The starting design is a 114-residue nanobody directed at a TfoX C-terminal domain-containing protein from Oceanospirillaceae.

Target: MVAISSLKNLGEKSAEQLLTVGIKSAEELRQVGAVEAYVLLKRHYQKGISLNFLYAMEAGLRNIHWQDITIDEKLVLQTQVEALMEIYQNYDKL

Starting nanobody: QVQLVESGGGLVQAEGSLRLSCLVSGDALGVYPAGWYRQAPGKQREFVARIFVLGGTTYADSVRGRFTISKDNSKKTLYLQMGSLQPEDTAVYYCRLGSTGDYWGQGTQVTVSS

Co-folded model of the target and the binder:
């Protein structure tokens, strides 16, 4: 299958990190999506996962350079991340 | 306090189909990644399929194209549709929620006869 490191903006370190959260290929990253992948990474690593990784994954899935993601698109992605983080956190208290 | 109850296992002939269900207590299915694992006699438990909170899916290579994971949050049920079954798929199948504390069901036996 297609390696994550073959996507634009992503390398071997990105692929290794995504493997730790159960995402082993570019096809799987596309199925999960950049937003949920980022949330999984943030929850797993606690620190060291920046928003640039979110943008790199999104751009890689779109086959564009990460610098071509617009400010408005970044805000949408961040909002989706915040909503999904809240979902994951609300049930940690069950 | 999260409870998982599998059902739908049984005896099926090779090339047959079977659907497993996992009833999940409360609202947990909507907020955790969920998945299926299996354990054949004498082997370690292995990953089969996973569905993430937003609906993305991943599969073990051995089942890709034959099995489909899905969920219905309103029915609080996780599913595994298994097609083109082979004797090598014989195992106890477990559902799992990936969360703080890890939650597992008790398992349901699937036996595929040749």
């Amino acid at each position: 299958m297609v390696a994550i490191s073959s996507l634009k903006n992503l390398g071997e370190k990105s692929a290794e990190q995504l493997l730790t959260v159960g995402i082993k290929s570019a096809e799987e990253l596309r199925q999960v999506g950049a937003v949920e992948a980022y949330v999984l990474l943030k929850r797993h690593y606690q620190k060291g996962i920046s928003l640039n990784f979110l943008y790199a994954m999104e751009a890689g899935l779109r086959n564009i350079h990460w610098q071509d993601i617009t400010i408005d698109e970044k805000l949408v992605l961040q909002t989706q991340v915040e909503a999904l983080m809240e979902i994951y956190q609300n049930y940690d208290k069950l | 306090q999260v409870q998982l109850v599998e059902s739908g296992g049984g005896l099926v002939q090779a090339e047959g189909s079977l659907r497993l269900s996992c009833l999940v207590s409360g609202d947990a299915l909507g907020v955790y990644p969920a998945g299926w694992y299996r354990q054949a006699p004498g082997k370690q438990r292995e990953f089969v399929a996973r569905i993430f909170v937003l609906g993305g899916t991943t599969y073990a290579d051995s089942v890709r194209g034959r099995f489909t994971i899905s969920k219905d949050n309103s029915k609080k049920t996780l599913y595994l549709q298994m097609g083109s079954l082979q004797p090598e798929d014989t195992a106890v199948y477990y559902c799992r929620l990936g969360s703080t504390g890890d939650y597992w069901g008790q398992g349901t036996q699937v036996t595929v006869s040749s």

Residues are numbered sequentially along each chain, without an antibody numbering scheme. The structures and effects on binding described here are a prediction model's plausible estimates, and none has been measured.

The nanobody sits against a mostly helical surface. In its CDR1, Val31 and Tyr32 rest on target Tyr91, with Tyr32 also hydrogen bonding to that residue's backbone, while Pro33 lies against target Tyr88. In CDR2, Phe52, Val53 and Leu54 together cover target Val32, Glu36, Leu40, Leu84 and Tyr88, and the backbone at 53 and 54 hydrogen bonds to Glu36. Further along, binder Thr58 meets target Glu28, and framework residues Asp61 and Arg64 form salt bridges with target Lys24 and Glu28, respectively. Each variant is built on the reference, the best design so far, and compared with it.

The first variant combines F52L and L54N. Binder Phe52 lies across target Val32, Glu36 and Leu40, and Leu54 leans on Glu36 and Leu84. The result is a large predicted loss, and the model cannot place the nanobody with confidence. Leucine is smaller than phenylalanine and asparagine is polar, so either change could deprive this patch of hydrophobic cover.

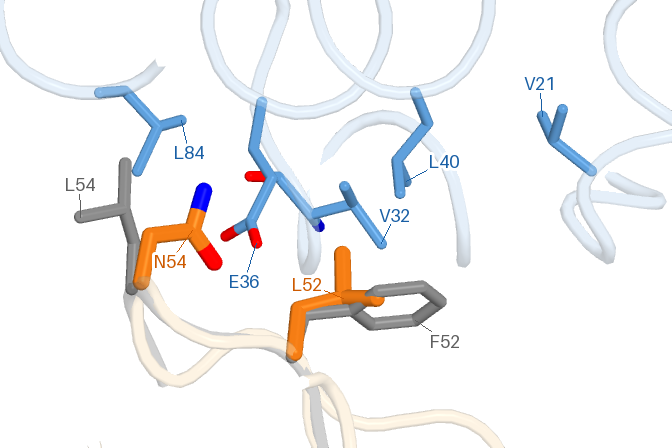
F52L and L54N laid onto the reference pose near target Val32, Glu36, Leu40 and Leu84, with old side chains gray, new ones orange and target residues blue. Only one of the repeated predictions is pictured each time, with dashes for its possible hydrogen bonds; only those that persist from model to model count as bonds in the text.

Next come R50S and G55S, at binder residues that only graze target Gly22 and Glu36, respectively. This variant comes out far behind in the prediction, with no reliable pose. Such faint contacts do not explain the drop, though either residue might help shape CDR2.

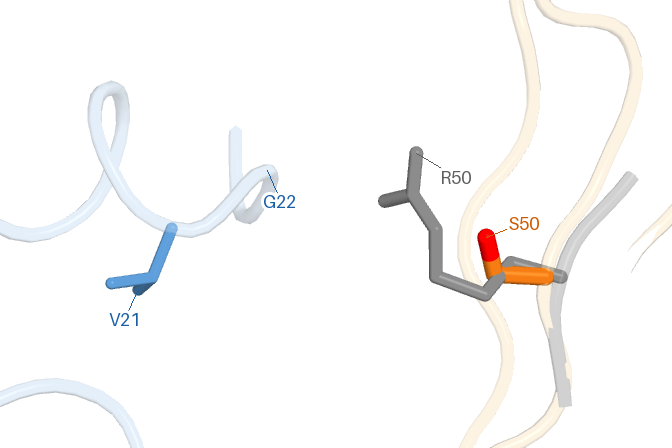
R50S beside target Val21 and Gly22.

R50H alone alters the same arginine at the edge of target Gly22. It is predicted to be very harmful, again leaving the binding position uncertain. Both replacements tried here are shorter and lack arginine's dependable positive charge. Its length or charge may therefore matter, perhaps in supporting the nanobody's own structure or complementing the acidic target surface.

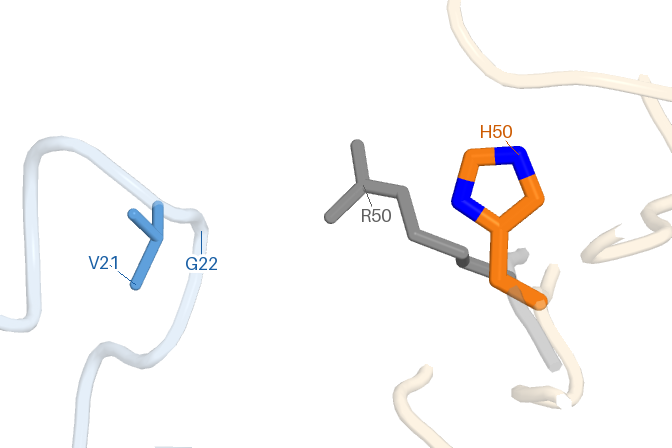
R50H with target Val21 and Gly22.

Y59V and T100K change two peripheral binder residues: Tyr59 brushes target Lys24 and Glu28, and CDR3 Thr100 brushes Asp92. The pair gives a clear predicted gain and becomes the reference. The backbone of Val59 now hydrogen bonds to Lys24 and Glu28, whereas Lys100 has no persistent partner. Removing the bulky ring may let the main chain approach the target, although the two changes cannot be credited separately.

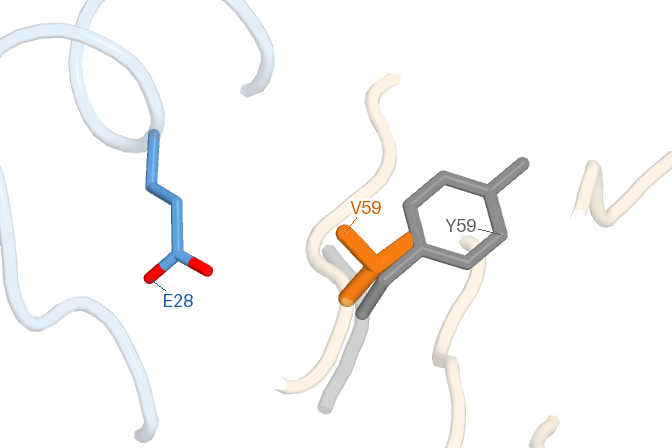
Y59V next to target Glu28.

L54H and G56N return to the tip of CDR2, where Leu54 contacts target Glu36 and Leu84, and Gly56 skims Gln31 and Val32. The variant is far inferior by the score and has no dependable pose. Histidine may suit the hydrophobic contact poorly, or the turn may have no room for a side chain at 56.

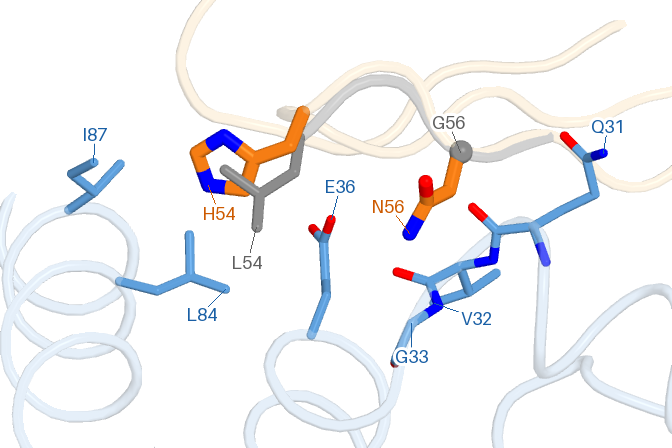
L54H and G56N laid onto the reference pose, among target Gln31, Val32, Glu36 and Leu84.

In T57S with T58Y, the first binder threonine lightly contacts target Gln31 and the second rests against Glu28. Together the changes are predicted to destabilize the complex severely, and no clear placement emerges. Tyrosine may be too large for the space beside Glu28, while serine gives up a branched side chain that favors an extended strand.

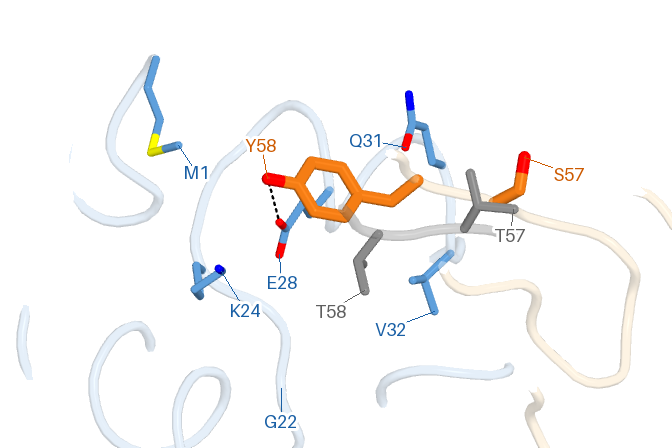
T57S and T58Y near target Glu28, Gln31 and Val32.

G98D adds an acidic side chain to CDR3, at a glycine with no lasting target contact. It comes out far ahead in the prediction and joins Y59V and T100K in the reference. Asp98 itself only grazes target Tyr91, but binder Val2 now reaches Leu94, and binder Tyr32 lies against Asn90 and hydrogen bonds to its backbone. The benefit thus looks indirect: replacing a flexible glycine may settle CDR3 and its neighbors around the target's C-terminal end.

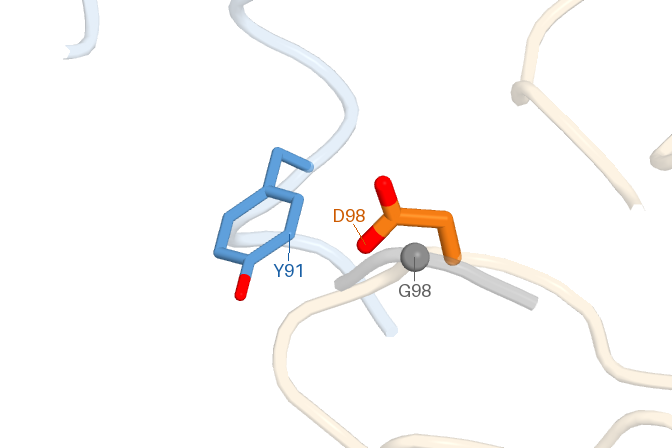
G98D beside target Tyr91.

Y32F and K100S both act on that region. Binder Tyr32 contacts target Asn90, Tyr91 and Leu94, with its hydrogen bond to Asn90. Binder Lys100 by now lies along Tyr91 and Asp92 and makes main-chain hydrogen bonds with Tyr91 and Leu94. The outcome is a plain predicted loss. Phe32 keeps the packing without the hydrogen bond. Ser100 still bonds to the target backbone but gives up lysine's packing, and new contacts between binder Asp98 and Tyr91 evidently do not compensate. Either change could be responsible.

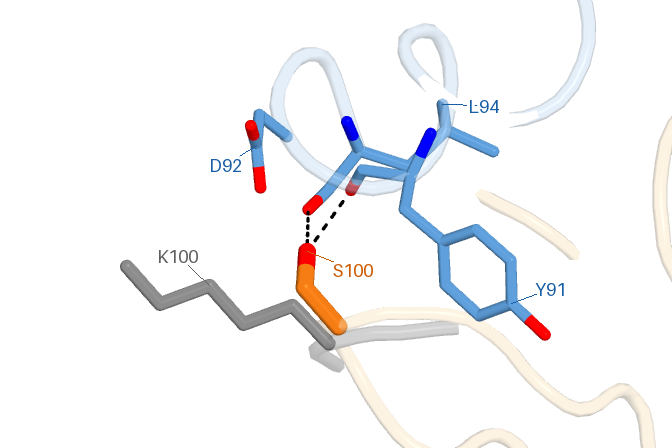
K100S with target Tyr91, Asp92 and Leu94.

F52W and V59F enlarge two binder residues: Phe52 on target Val32, Glu36 and Leu40, and Val59, whose backbone bonds to Lys24 and Glu28. The variant is much inferior by the score. Trp52 loses touch with Val32, Phe59 loses the backbone bonds, and binder Lys100 comes away from Tyr91. Phe59 resembles the original tyrosine in making only glancing contact, which suggests that a ring here holds the strand away from the target.

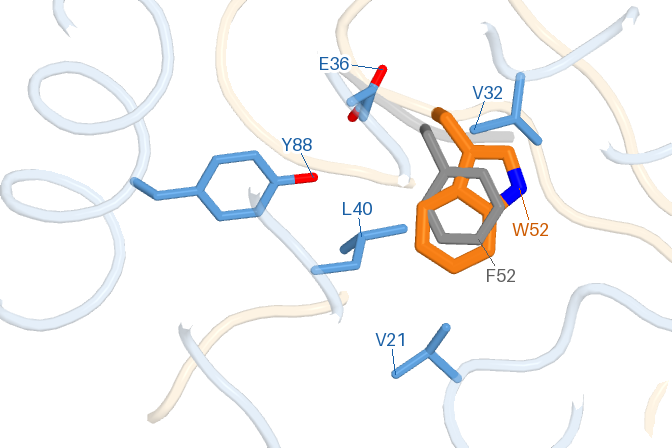
F52W among target Val32, Glu36, Leu40 and Tyr88.

G55I and D98Y put bulky side chains where binder Gly55 brushes target Glu36 and Asp98 brushes Tyr91. A large predicted loss follows, with no trustworthy pose. Both variants that replace Gly55 have fared badly, as would be expected if the turn needs glycine, but each carries a second change. Here, removing Asp98 may also undo its earlier benefit.

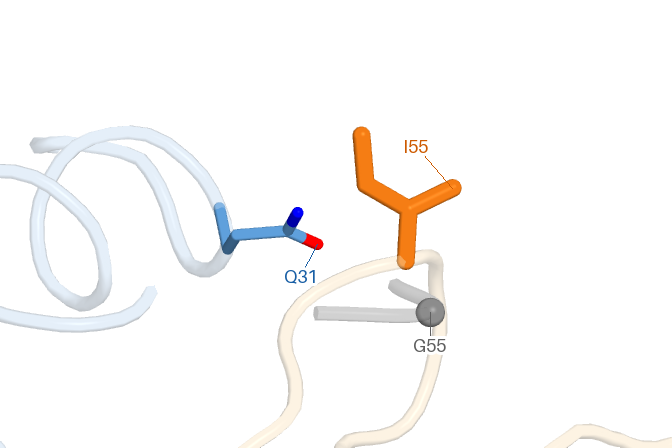
G55I laid onto the reference pose near target Gln31.

S99F and G101S alter the binder residues around target Leu94: Ser99 rests on it, and Gly101 shares a main-chain hydrogen bond with it. The pair is predicted to be strongly harmful. Neither new residue keeps a stable target contact, and binder Val2 and Tyr32 lose their hold on Leu94 and Asn90, respectively. A phenyl ring may be more than this closely fitted loop can accommodate, though the serine's share is unknown.

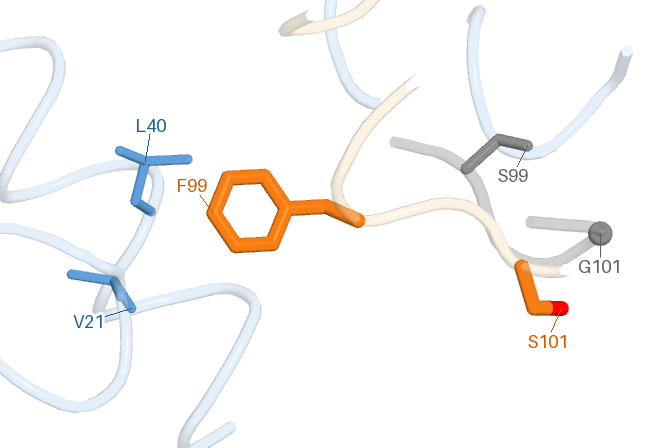
S99F and G101S, with the old binder laid onto the new pose and target Val21 and Leu40 drawn.

G56A adds a methyl group where the binder skims target Gln31 and Val32, and V59T adds polarity where its backbone bonds to Lys24 and Glu28. The variant falls far behind in the prediction, and its placement is uncertain. Threonine is close to valine in shape, so suspicion falls on the loss of Gly56, also replaced in an earlier poor variant. Neither variant isolates it.

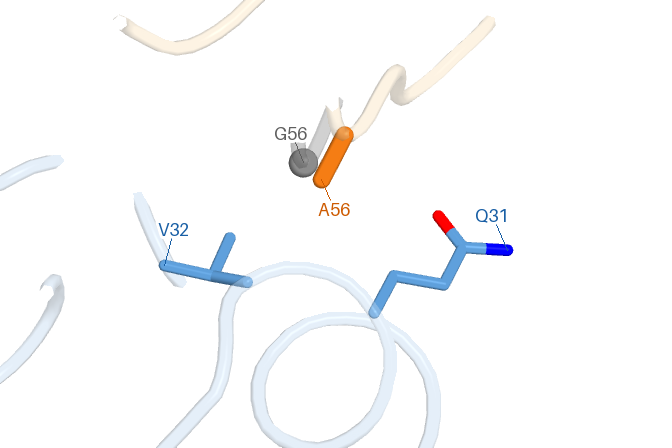
G56A beside target Gln31 and Val32.

Y32L and V59E follow. Binder Tyr32 lies on target Asn90, Tyr91 and Leu94 and hydrogen bonds to Asn90, while the Val59 backbone engages Lys24 and Glu28. This combination is far superior by the score, and both changes enter the reference. Leu32 covers the same residues without the hydrogen bond, and Glu59 preserves the backbone bonds. Binder Val31 gains contact with Asn90 and Ser99 with Tyr91, while Val2 and Lys100 release Leu94. A more compact residue at 32 may let the loops close in, and glutamate may suit the nearby Lys24, although no salt bridge appears. The tyrosine's hydrogen bond is evidently dispensable in this setting.

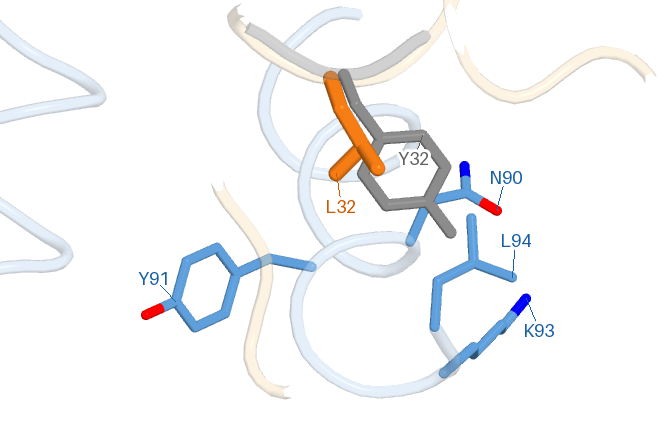
Y32L among target Asn90, Tyr91 and Leu94.

L32I and L54K replace two binder leucines, one on target Asn90, Tyr91 and Leu94, the other on Glu36 and Leu84. They are predicted to destabilize the complex greatly, and the nanobody shifts position. Ile32 moves to Tyr88 and Tyr91. Lys54 keeps the backbone bond to Glu36 but forms no salt bridge and loses leucine's packing, while binder Val53 leaves Leu84 and Tyr88. All three polar replacements at 54 occur in poor variants, consistent with a need for hydrophobic contact, though isoleucine's different branching could also contribute.

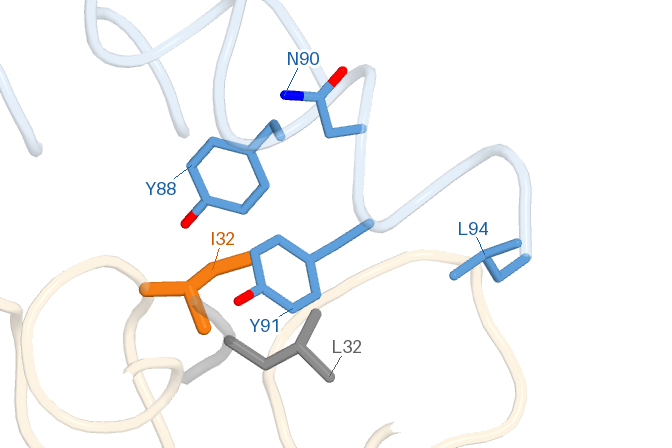
L32I with target Tyr88, Asn90, Tyr91 and Leu94.

E59S and G101N change binder residues that engage the target through their backbones, Glu59 with Lys24 and Glu28, and Gly101 with Leu94. The pair is predicted to be harmless but offers no advantage, so the reference stands. Ser59 retains the backbone bonds, which suggests that a negative charge is not essential there. Asn101 packs against Leu94 and bonds to its backbone, while binder Ser99 trades its packing on Leu94 for a hydrogen bond.

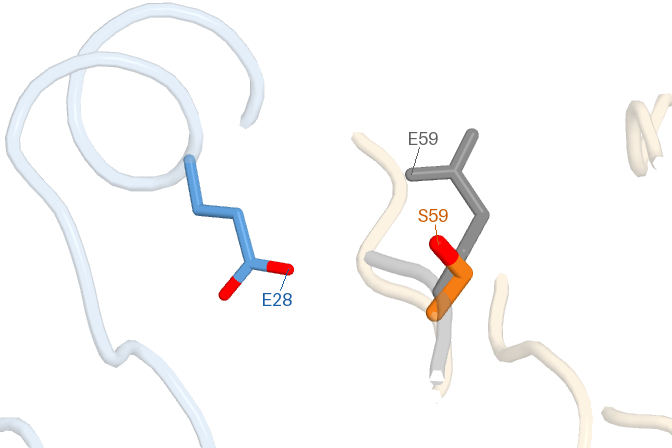
E59S next to target Glu28.

T57V and Y103H alter binder Thr57, at the fringe of target Gln31, and Tyr103, which rests on Leu94. The prediction is essentially level, and neither change is kept. Val57 only skims Glu28 and Gln31, His103 maintains the contact with Leu94, and binder Ser99 gains a bond to that residue's backbone. Preserving a branched shape at 57 and a ring at 103 may be enough.

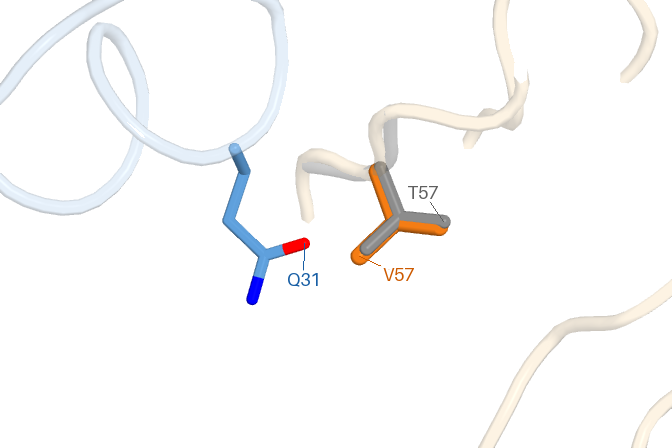
T57V beside target Gln31.

The best design overall carries Y32L, Y59E, G98D and T100K. It comes out far ahead of the starting nanobody in the prediction, with a confidently modelled interface.

Final nanobody: QVQLVESGGGLVQAEGSLRLSCLVSGDALGVLPAGWYRQAPGKQREFVARIFVLGGTTEADSVRGRFTISKDNSKKTLYLQMGSLQPEDTAVYYCRLDSKGDYWGQGTQVTVSS

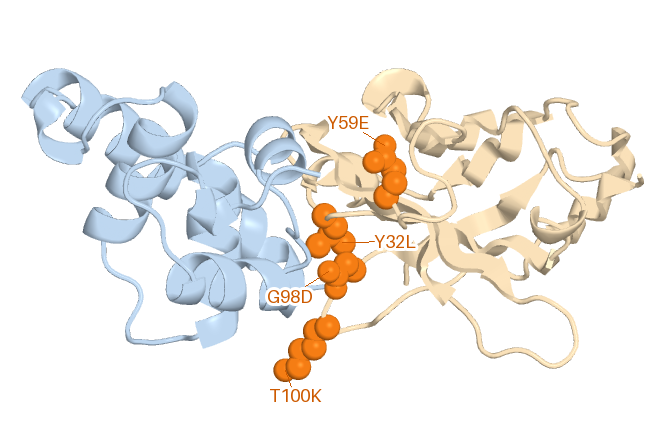
The final complex, with the target pale blue, the binder pale orange and side chains that differ from the start as orange spheres.

For this target, the predictions favor a hydrophobic CDR2 tip, with binder Phe52, Val53 and Leu54 covering target Val32, Leu40, Leu84 and Tyr88 and offering backbone hydrogen bonds to Glu36. They favor keeping Arg50, Gly55, Gly56 and a compact Thr58 around that tip, although only Arg50 is tested alone. At binder position 59, a nonaromatic residue such as glutamate, serine or valine lets the backbone reach target Lys24 and Glu28, with binder Asp61 pairing with Lys24 nearby.

At the target's C-terminal end, the predictions favor binder Leu32 against Asn90, Tyr91 and Leu94, flanked by Val31 on Ile87 and Asn90 and by Pro33 on Tyr88. CDR3 does best with Asp98, apparently as a support, a small Ser99, and Lys100 and Gly101 making main-chain bonds to Tyr91 and Leu94. Binder positions 57, 101 and 103 allow some variation. The changes to avoid, judged mostly from paired substitutions, are polar residues at 54, a different size at 52, side chains on the CDR2 glycines, and aromatic rings at 58, 59, 98 or 99.